# Substitutions in a minibinder for a C-deglycosylation enzyme beta subunit

The target is the beta subunit of a C-deglycosylation enzyme from Micrococcales, or possibly one domain of it.

Target sequence: MTFQGYMVQADSATTDGSTLRYIVRLPWYRSLPLSAVVVLAVEIDGREISGDLIRLEVNGGSYRIEDLAERWDDIWFVQDEATVAITDSTAAALHHAEITTVIDLRSPYILIGPERPLVTNTRSRQVFEIAQKVPTS

Starting binder, 94 residues: QLEPPAYYDLEAGEIEVFSEEDYDAFMEKILEAIEEGEFDLEDFPPSSSLSLDELEDYFPPNTQINTFTFEDGSQLVIVLEDENVYAFKLDADQ

Predicted complex (target, then binder):
Amino acid sequence: MTFQGYMVQADSATTDGSTLRYIVRLPWYRSLPLSAVVVLAVEIDGREISGDLIRLEVNGGSYRIEDLAERWDDIWFVQDEATVAITDSTAAALHHAEITTVIDLRSPYILIGPERPLVTNTRSRQVFEIAQKVPTS
Amino acid sequence: QLEPPAYYDLEAGEIEVFSEEDYDAFMEKILEAIEEGEFDLEDFPPSSSLSLDELEDYFPPNTQINTFTFEDGSQLVIVLEDENVYAFKLDADQ
Repeated sequence: MTFQGYMVQADSATTDGSTLRYIVRLPWYRSLPLSAVVVLAVEIDGREISGDLIRLEVNGGSYRIEDLAERWDDIWFVQDEATVAITDSTAAALHHAEITTVIDLRSPYILIGPERPLVTNTRSRQVFEIAQKVPTS
Repeated sequence: QLEPPAYYDLEAGEIEVFSEEDYDAFMEKILEAIEEGEFDLEDFPPSSSLSLDELEDYFPPNTQINTFTFEDGSQLVIVLEDENVYAFKLDADQ
């Protein structure tokens, strides 16, 4: 896959038997603070994954969606890859899956009306063959 | 004035495609125009025959749908499918 507009990176899914991981890039034309991420949702083979089981790994940290709102000074740079990590036991055992990822971004600087920031919705559906990794720690 | 990368009416089956190397420039122009308050949704073809709920089923796997929703509820929808880029507007729901 050479098309650079995709949020979810093809062929990036791995599992160590406990955690399914795949790579995402910020679906925006500029770097944004992590507080701009207002939705992170995942479906795997049509099943919605509970938000409790989803983490965004970025800048050396691991965050639930609700942890991001206060991170005004923690920047997701457009050139940086982040990882979606899923600790659902069924997902972590899969060898292949169709994963739908939703990220909504609230712009800190673009308004579409009085006091109404632009919020974008990016929905990506990606078929993965999931690389099976031996746990290393 | 923005020039969309592709024009189509999904119900009529008319699709125009541009190269992938133009996508990043296209997105930058759109978002900069929105930021500057100079964006005009009327520059994009309508797709009044498909709802957002129907779009995922219409396209094959490995598809990305970007949606920009404006104050009146109207939307710009951009779809990436394989090496194709589609762009169209949806009117505000009644």

The site centres on the target's strand from Val119 to Val127, with nearby loops that carry Phe3 to Val8, Trp28, Tyr29, Tyr109 and Ile110. The binder pairs its strand 1 with that strand and lays helix 1 against the loops. All structures and binding outcomes here are computer predictions, not measurements.

Every substitution is made in the binder, on the running best, which is initially the starting sequence.

## Design 1: Glu35→Asp

Q: What does Glu35→Asp do in helix 1?

A: The design ranks about the same and is not kept. Glu35 hydrogen-bonds to target Tyr29, forms a salt bridge with Arg30 and rests against Tyr109 and Ile110. The shorter aspartate retains only Ile110, so those polar links seem to contribute little.

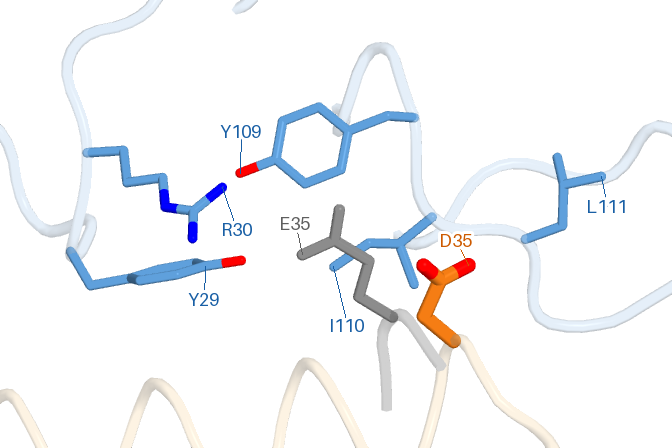
Glu35→Asp near target Tyr29, Arg30 and Ile110, with the old side chain gray, the new one orange and target residues blue. Here and below, any dashes link polar atoms that lie close in one sampled model; the text follows the consensus of the predictions, so the two can differ.

## Design 2: Glu20→Leu/Phe59→Lys

Q: How does Glu20→Leu/Phe59→Lys, in helix 1 and a loop, compare?

A: The modelled interaction is essentially unchanged, and the running best stays. Leu20 trades glutamate's backbone hydrogen bond and packing at target Phe3 for contact with Tyr6. Lys59 loses the backbone hydrogen bond to target Arg125. Binder Asp24 and Met27 now meet Phe3, perhaps offsetting the losses.

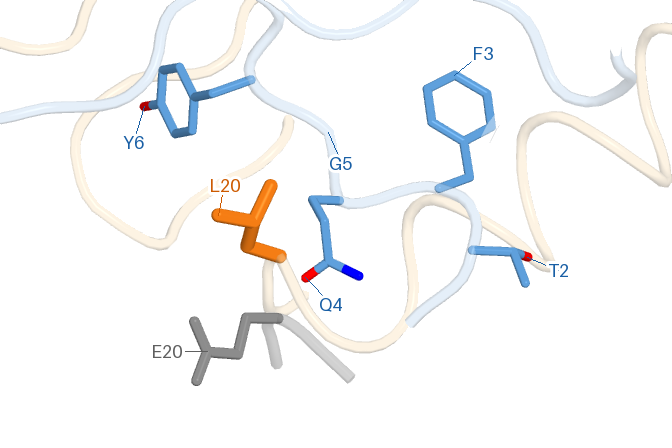
Glu20→Leu beside target Phe3 and Tyr6.

## Design 3: Phe68→Met

Q: What follows from Phe68→Met in strand 1?

A: The ranking holds level, so Phe68 stays. Both side chains lie against target Leu118 and Thr120, suggesting that a flexible hydrophobic chain can stand in for the ring.

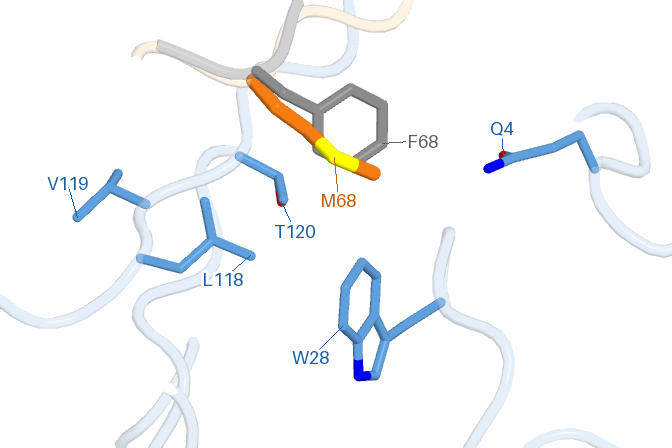
Phe68→Met with target Leu118 and Thr120.

## Design 4: Ile34→Ala

Q: How does Ile34→Ala in helix 1 fare?

A: It ranks worse and is dropped. Ile34 nestles against target Ile110, whereas alanine only grazes Ile110 and Leu111. Binder Glu35 also loses target Tyr109. A lone methyl group probably covers too little of this hydrophobic patch.

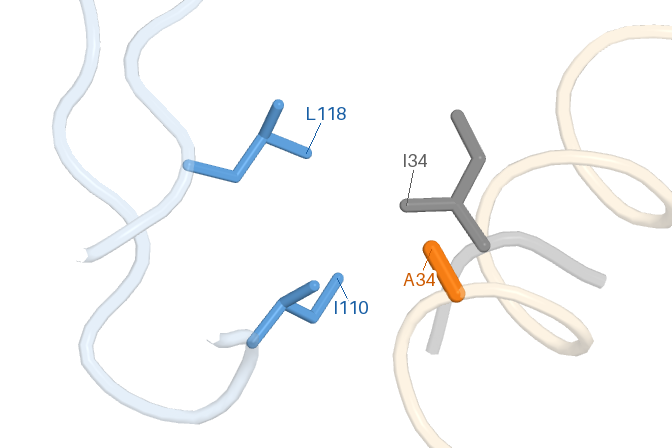
Ile34→Ala near target Ile110 and Leu118.

## Design 5: Pro61→Glu/Asp82→Val

Q: What happens with two loop substitutions, Pro61→Glu/Asp82→Val?

A: The modelled interaction gets weaker, and both are discarded. Glu61 retains proline's contact with target Val127 but brings a negative charge close to target Glu98. Val82 keeps the backbone hydrogen bond to target Tyr6. Charge repulsion, lost proline rigidity or the valine could each be responsible.

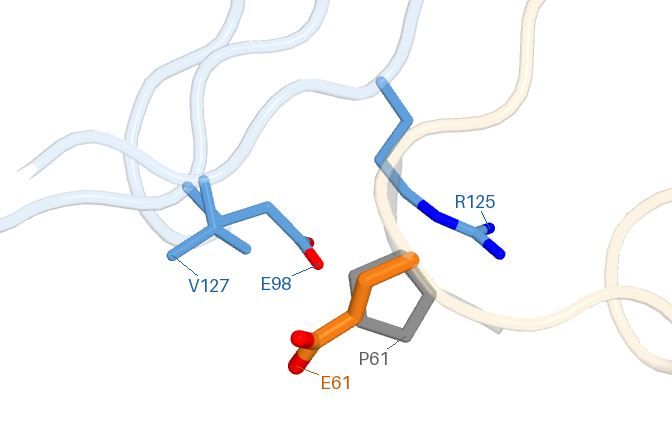
Pro61→Glu among target Glu98, Arg125 and Val127.

## Design 6: Asp82→Glu

Q: What is the effect of Asp82→Glu?

A: The ranking hardly moves, and Asp82 stays. The hydrogen bond to target Tyr6 uses the binder's backbone, so it survives the longer acid. Elsewhere, binder Glu35 loses its salt bridge to target Arg30 without apparent cost.

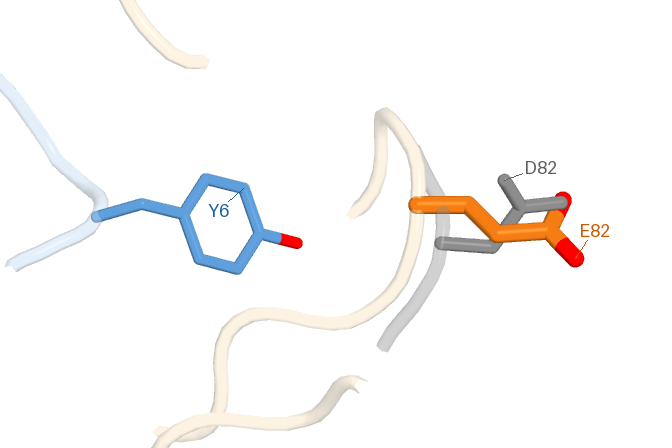
Asp82→Glu beside target Tyr6.

## Design 7: Asp82→Ile

Q: Where does Asp82→Ile rank?

A: It ranks far worse and is set aside. The backbone bond to target Tyr6 persists, while target Phe3 loses binder Glu20 and Leu80 and gains Met27. These contacts do not clearly explain so large a drop. A hydrophobic side chain branched next to the backbone may suit this loop poorly, which would also fit the valine in design 5.

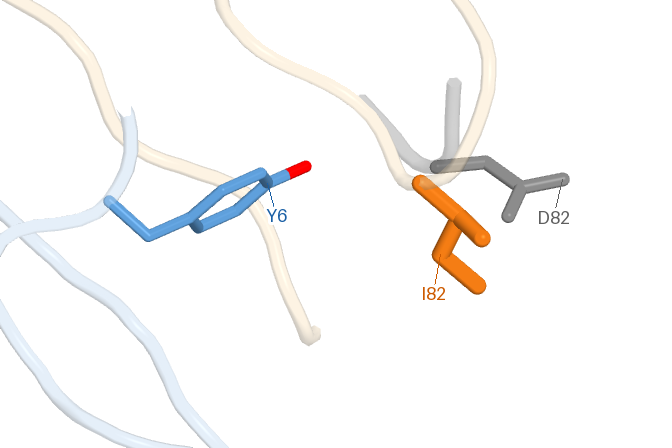
Asp82→Ile beside target Tyr6.

## Design 8: Glu56→Arg

Q: What does Glu56→Arg do in helix 2?

A: The design ranks better and becomes the running best. Glu56 forms a salt bridge with target Arg123, whereas Arg56 lies against that residue despite their like charges. The backbone hydrogen bond to target Arg125 remains. Arginines can stack their flat guanidinium groups, so packing may outweigh repulsion here. Binder Glu35 loses target Arg30 and Tyr109, and binder Leu80 loses Phe3, yet the gain stands.

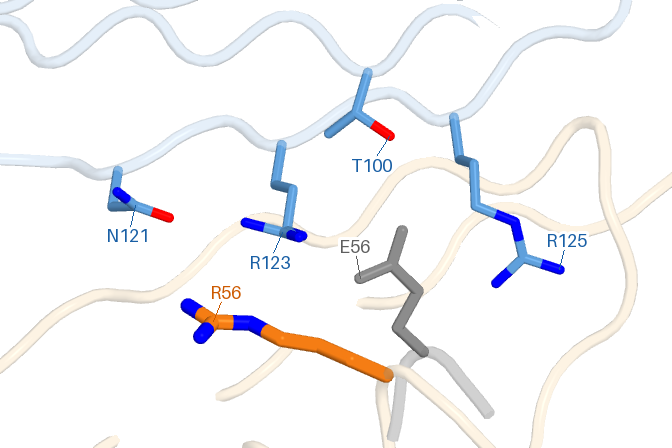
Glu56→Arg with target Arg123 and Arg125.

## Design 9: Leu31→Gly/Asn66→Thr

Q: How does Leu31→Gly/Asn66→Thr, in helix 1 and strand 1, fare?

A: The modelled interaction gets stronger, and both substitutions join Arg56 in the running best. Leu31 sits against target Trp28, Tyr29 and Ile110, which glycine only skims. Thr66 preserves asparagine's hydrogen bond to target Thr122. Binder Phe68 gains target Trp28 and binder Glu35 regains Tyr109, although binder Glu81 loses its backbone bond to Tyr6.

Removing leucine may let its neighbours settle closer, and threonine generally favors strands. Neither substitution is tested alone, so the credit cannot be divided.

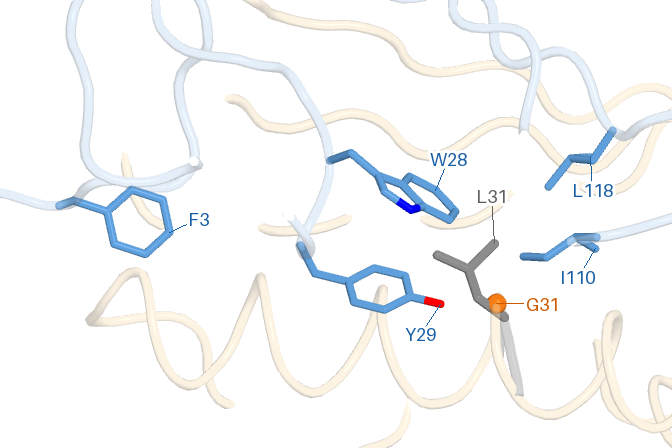
Leu31→Gly facing target Trp28, Tyr29 and Ile110.

## Design 10: Asp82→Gly

Q: What comes of Asp82→Gly?

A: The design ranks alongside the running best without replacing it. Glycine still makes the backbone hydrogen bond to target Tyr6. The acidic side chain thus appears dispensable, which suggests that isoleucine's cost comes from what it adds.

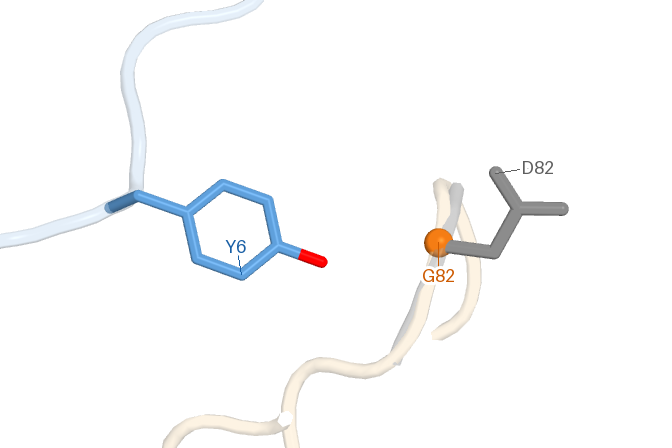
Asp82→Gly beside target Tyr6.

## Design 11: Leu80→Tyr

Q: How does Leu80→Tyr in strand 2 compare?

A: It ranks worse, so leucine stays. Leu80 fits against target Gly5 and Tyr6, but tyrosine touches only Tyr6. The broad, rigid ring may be unable to follow the backbone surface that Gly5 exposes.

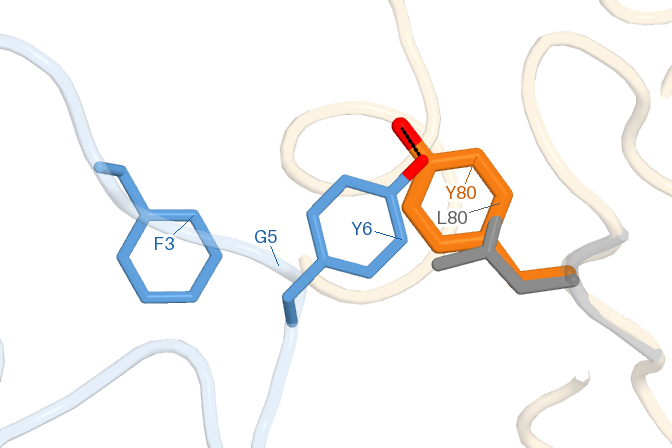
Leu80→Tyr near target Gly5 and Tyr6.

## Design 12: Tyr58→Asn

Q: What is the outcome of Tyr58→Asn in helix 2?

A: The modelled interaction is much as before, and the substitution is not kept. Neither side chain has a lasting contact with the target, which probably explains the tolerance. Binder Tyr23 gains target Phe3, while binder Asn62 stops packing against Gln126.

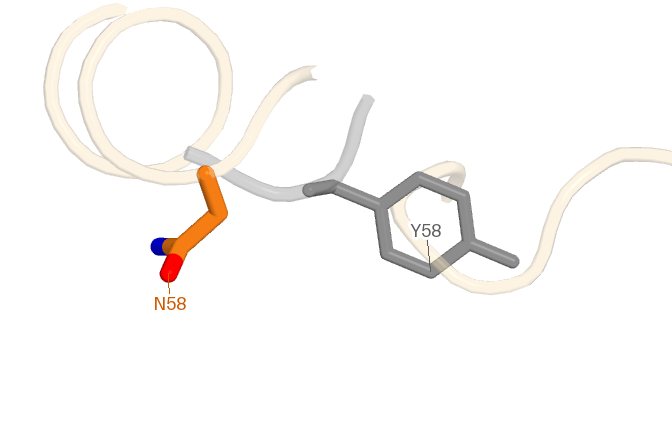
Tyr58→Asn, with the old binder laid onto the new pose and no target residue close enough to draw.

## Design 13: Met27→Ser/Glu35→Arg

Q: What happens with Met27→Ser/Glu35→Arg, both in helix 1?

A: The design ranks far worse and is dropped. Ser27 gives up methionine's contact with target Trp28, and Arg35 merely brushes target Tyr29 and Ile110 where glutamate rests against Tyr109 and Ile110. The binder shifts: its Tyr23 leaves target Gly5 and its Glu28 leaves Tyr29, while new contacts form, including binder Ile34 with Trp28. Lost packing along the helix is a plausible cause, but neither substitution is isolated.

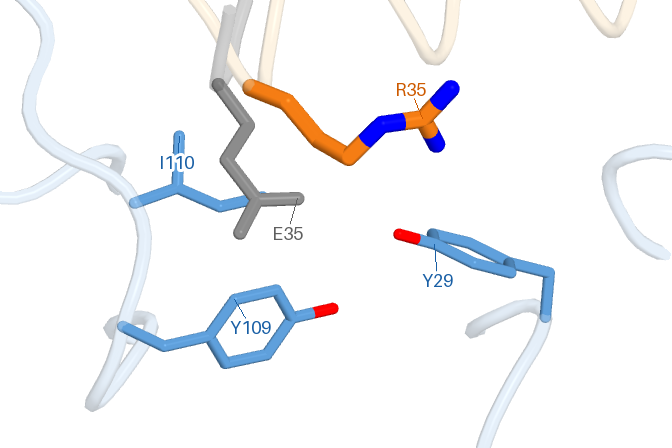
Glu35→Arg near target Tyr29, Tyr109 and Ile110.

## Design 14: Glu20→Ala

Q: What does Glu20→Ala do in helix 1?

A: The ranking stays level, and Glu20 is retained. In the running best, glutamate leans on target Gln4, which alanine scarcely reaches. As design 2 also suggests, this position seems to carry little of the interface.

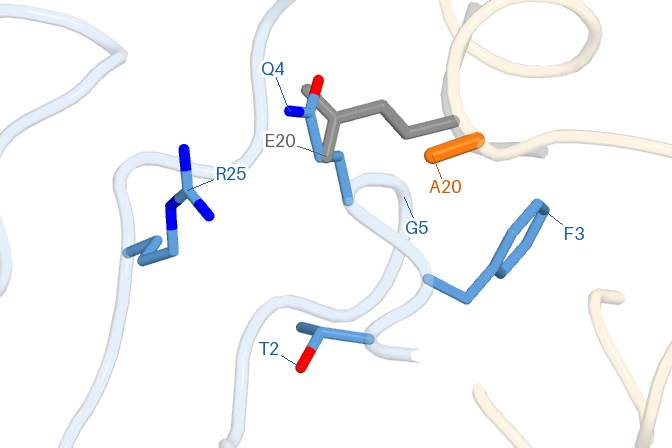
Glu20→Ala near target Phe3 and Gln4.

## Design 15: Ala12→Leu/Glu32→Lys

Q: How does Ala12→Leu/Glu32→Lys, in a loop and helix 1, rank?

A: It ranks about the same and is not adopted. Position 12 makes no persistent target contact with either residue, and position 32 only grazes target Tyr29 with either charge. Both appear too peripheral to matter much.

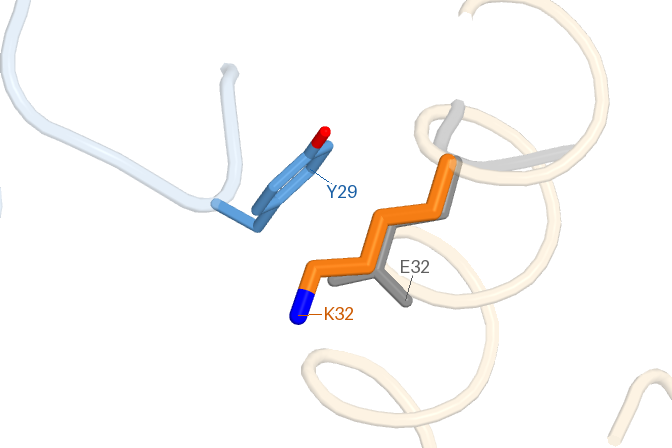
Glu32→Lys beside target Tyr29.

## Design 16: Leu80→Glu

Q: What follows from Leu80→Glu in strand 2?

A: The modelled interaction gets much weaker, and leucine stays. Like tyrosine, glutamate keeps target Tyr6 and loses Gly5. It also puts a charge where leucine provides nonpolar packing, and shedding water from that charge may account for the larger penalty.

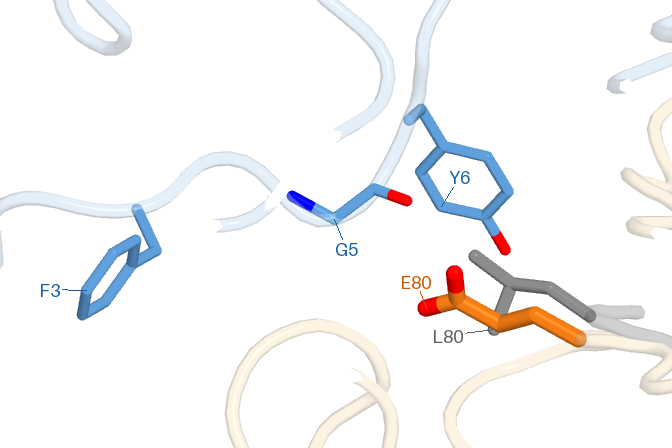
Leu80→Glu near target Gly5 and Tyr6.

## Design 17: Glu20→Gln/Leu80→Met

Q: Where does Glu20→Gln/Leu80→Met rank?

A: This pair ranks worse and is discarded. Gln20 keeps the contact with target Gln4. Met80 holds target Gly5 and Tyr6 and adds Phe3, and binder Glu81 regains its backbone bond to Tyr6, so the contacts do not explain the decline. Position 20's tolerance makes the more flexible methionine the likelier cause, though it is not tested alone.

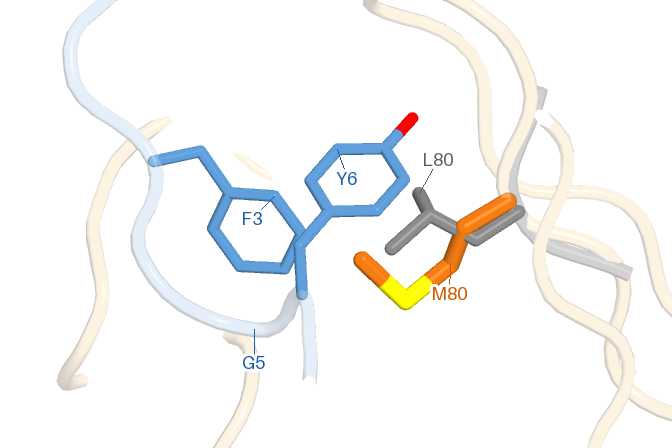
Leu80→Met with target Phe3, Gly5 and Tyr6.

## Design 18: Arg56→Glu

Q: What does Arg56→Glu do now that Gly31 and Thr66 are present?

A: It ranks worse, so arginine stays. Glutamate restores the salt bridge to target Arg123, still lies against it, and makes a backbone hydrogen bond to target Arg125. These contacts look favorable and leave the result unexplained. Even so, it agrees with design 8: the predictions prefer arginine in both backgrounds.

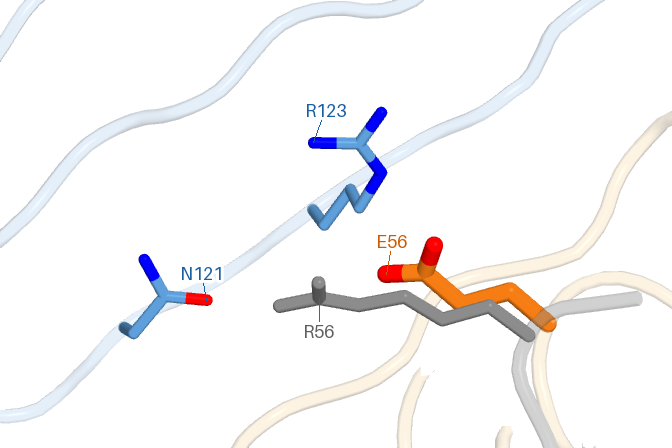
Arg56→Glu near target Asn121 and Arg123.

## Design 19: Phe18→Val/Gln64→Tyr

Q: How does Phe18→Val/Gln64→Tyr, in a loop and strand 1, fare?

A: The design ranks far worse and is not kept. It has no reliably predicted placement on the target, so its contacts cannot be read. In the running best, Phe18 only skims target Phe3, whereas Gln64 hydrogen-bonds to the backbone of target Gly5 and Met7 and sits against Tyr6 and Thr122. A bulky tyrosine probably cannot replace that amide, although losing Phe18 could also disturb the binder's fold.

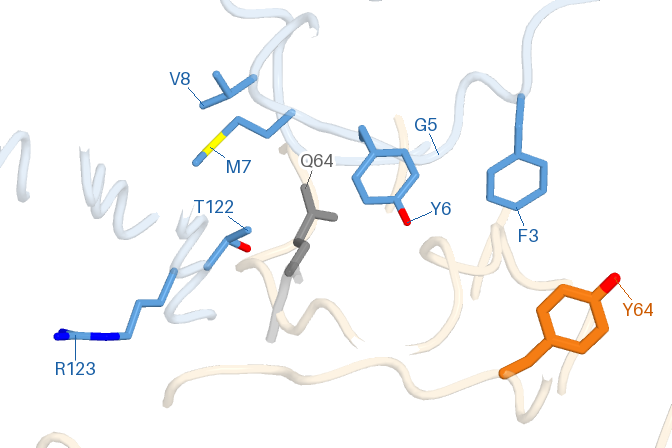
Gln64→Tyr, laid onto the earlier design's pose, near target Gly5, Tyr6, Met7 and Thr122.

## The final design

Design 9 is the overall best, carrying Leu31→Gly/Glu56→Arg/Asn66→Thr. It ranks far better than the start, and its interface is predicted with confidence.

Final sequence: QLEPPAYYDLEAGEIEVFSEEDYDAFMEKIGEAIEEGEFDLEDFPPSSSLSLDELRDYFPPNTQITTFTFEDGSQLVIVLEDENVYAFKLDADQ

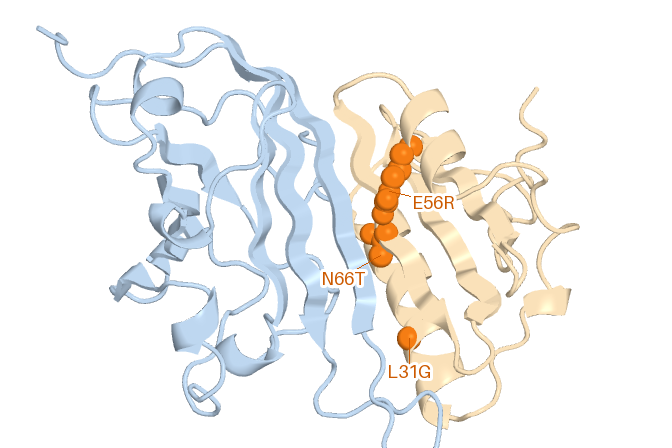
The final complex, with the target pale blue, the binder pale orange and side chains that differ from the start as orange spheres.

## What this target wants from a binder

The predictions favor a binder strand whose backbone pairs with target Asn121, Arg123 and Arg125, here through Asn62, Thr63, Ile65 and Thr67. Along that strand, the best design uses Gln64's amide to reach the backbone of target Gly5 and Met7, and Thr66 to hydrogen-bond with target Thr122. Binder position 68 takes a large hydrophobic side chain, phenylalanine or methionine, against target Leu118 and Thr120.

Around the strand, the predictions favor binder Leu80 against target Gly5 and Tyr6, Ile34 against Ile110, and Arg56 over glutamate beside Arg123. Glycine at binder position 31 is favored in combination with Thr66, the only way it is tested. Position 82 binds through its backbone in the models and accepts aspartate, glutamate or glycine, while positions 12, 20, 32 and 58 tolerate the changes tried, apart from an unresolved Gln20.

In the binder, the predictions argue against alanine at 34, tyrosine or glutamate at 80, and isoleucine at 82. They also disfavor Pro61→Glu/Asp82→Val, Met27→Ser/Glu35→Arg, Glu20→Gln/Leu80→Met and Phe18→Val/Gln64→Tyr as pairs. At this site, an added salt bridge or contact does not by itself mean stronger predicted binding.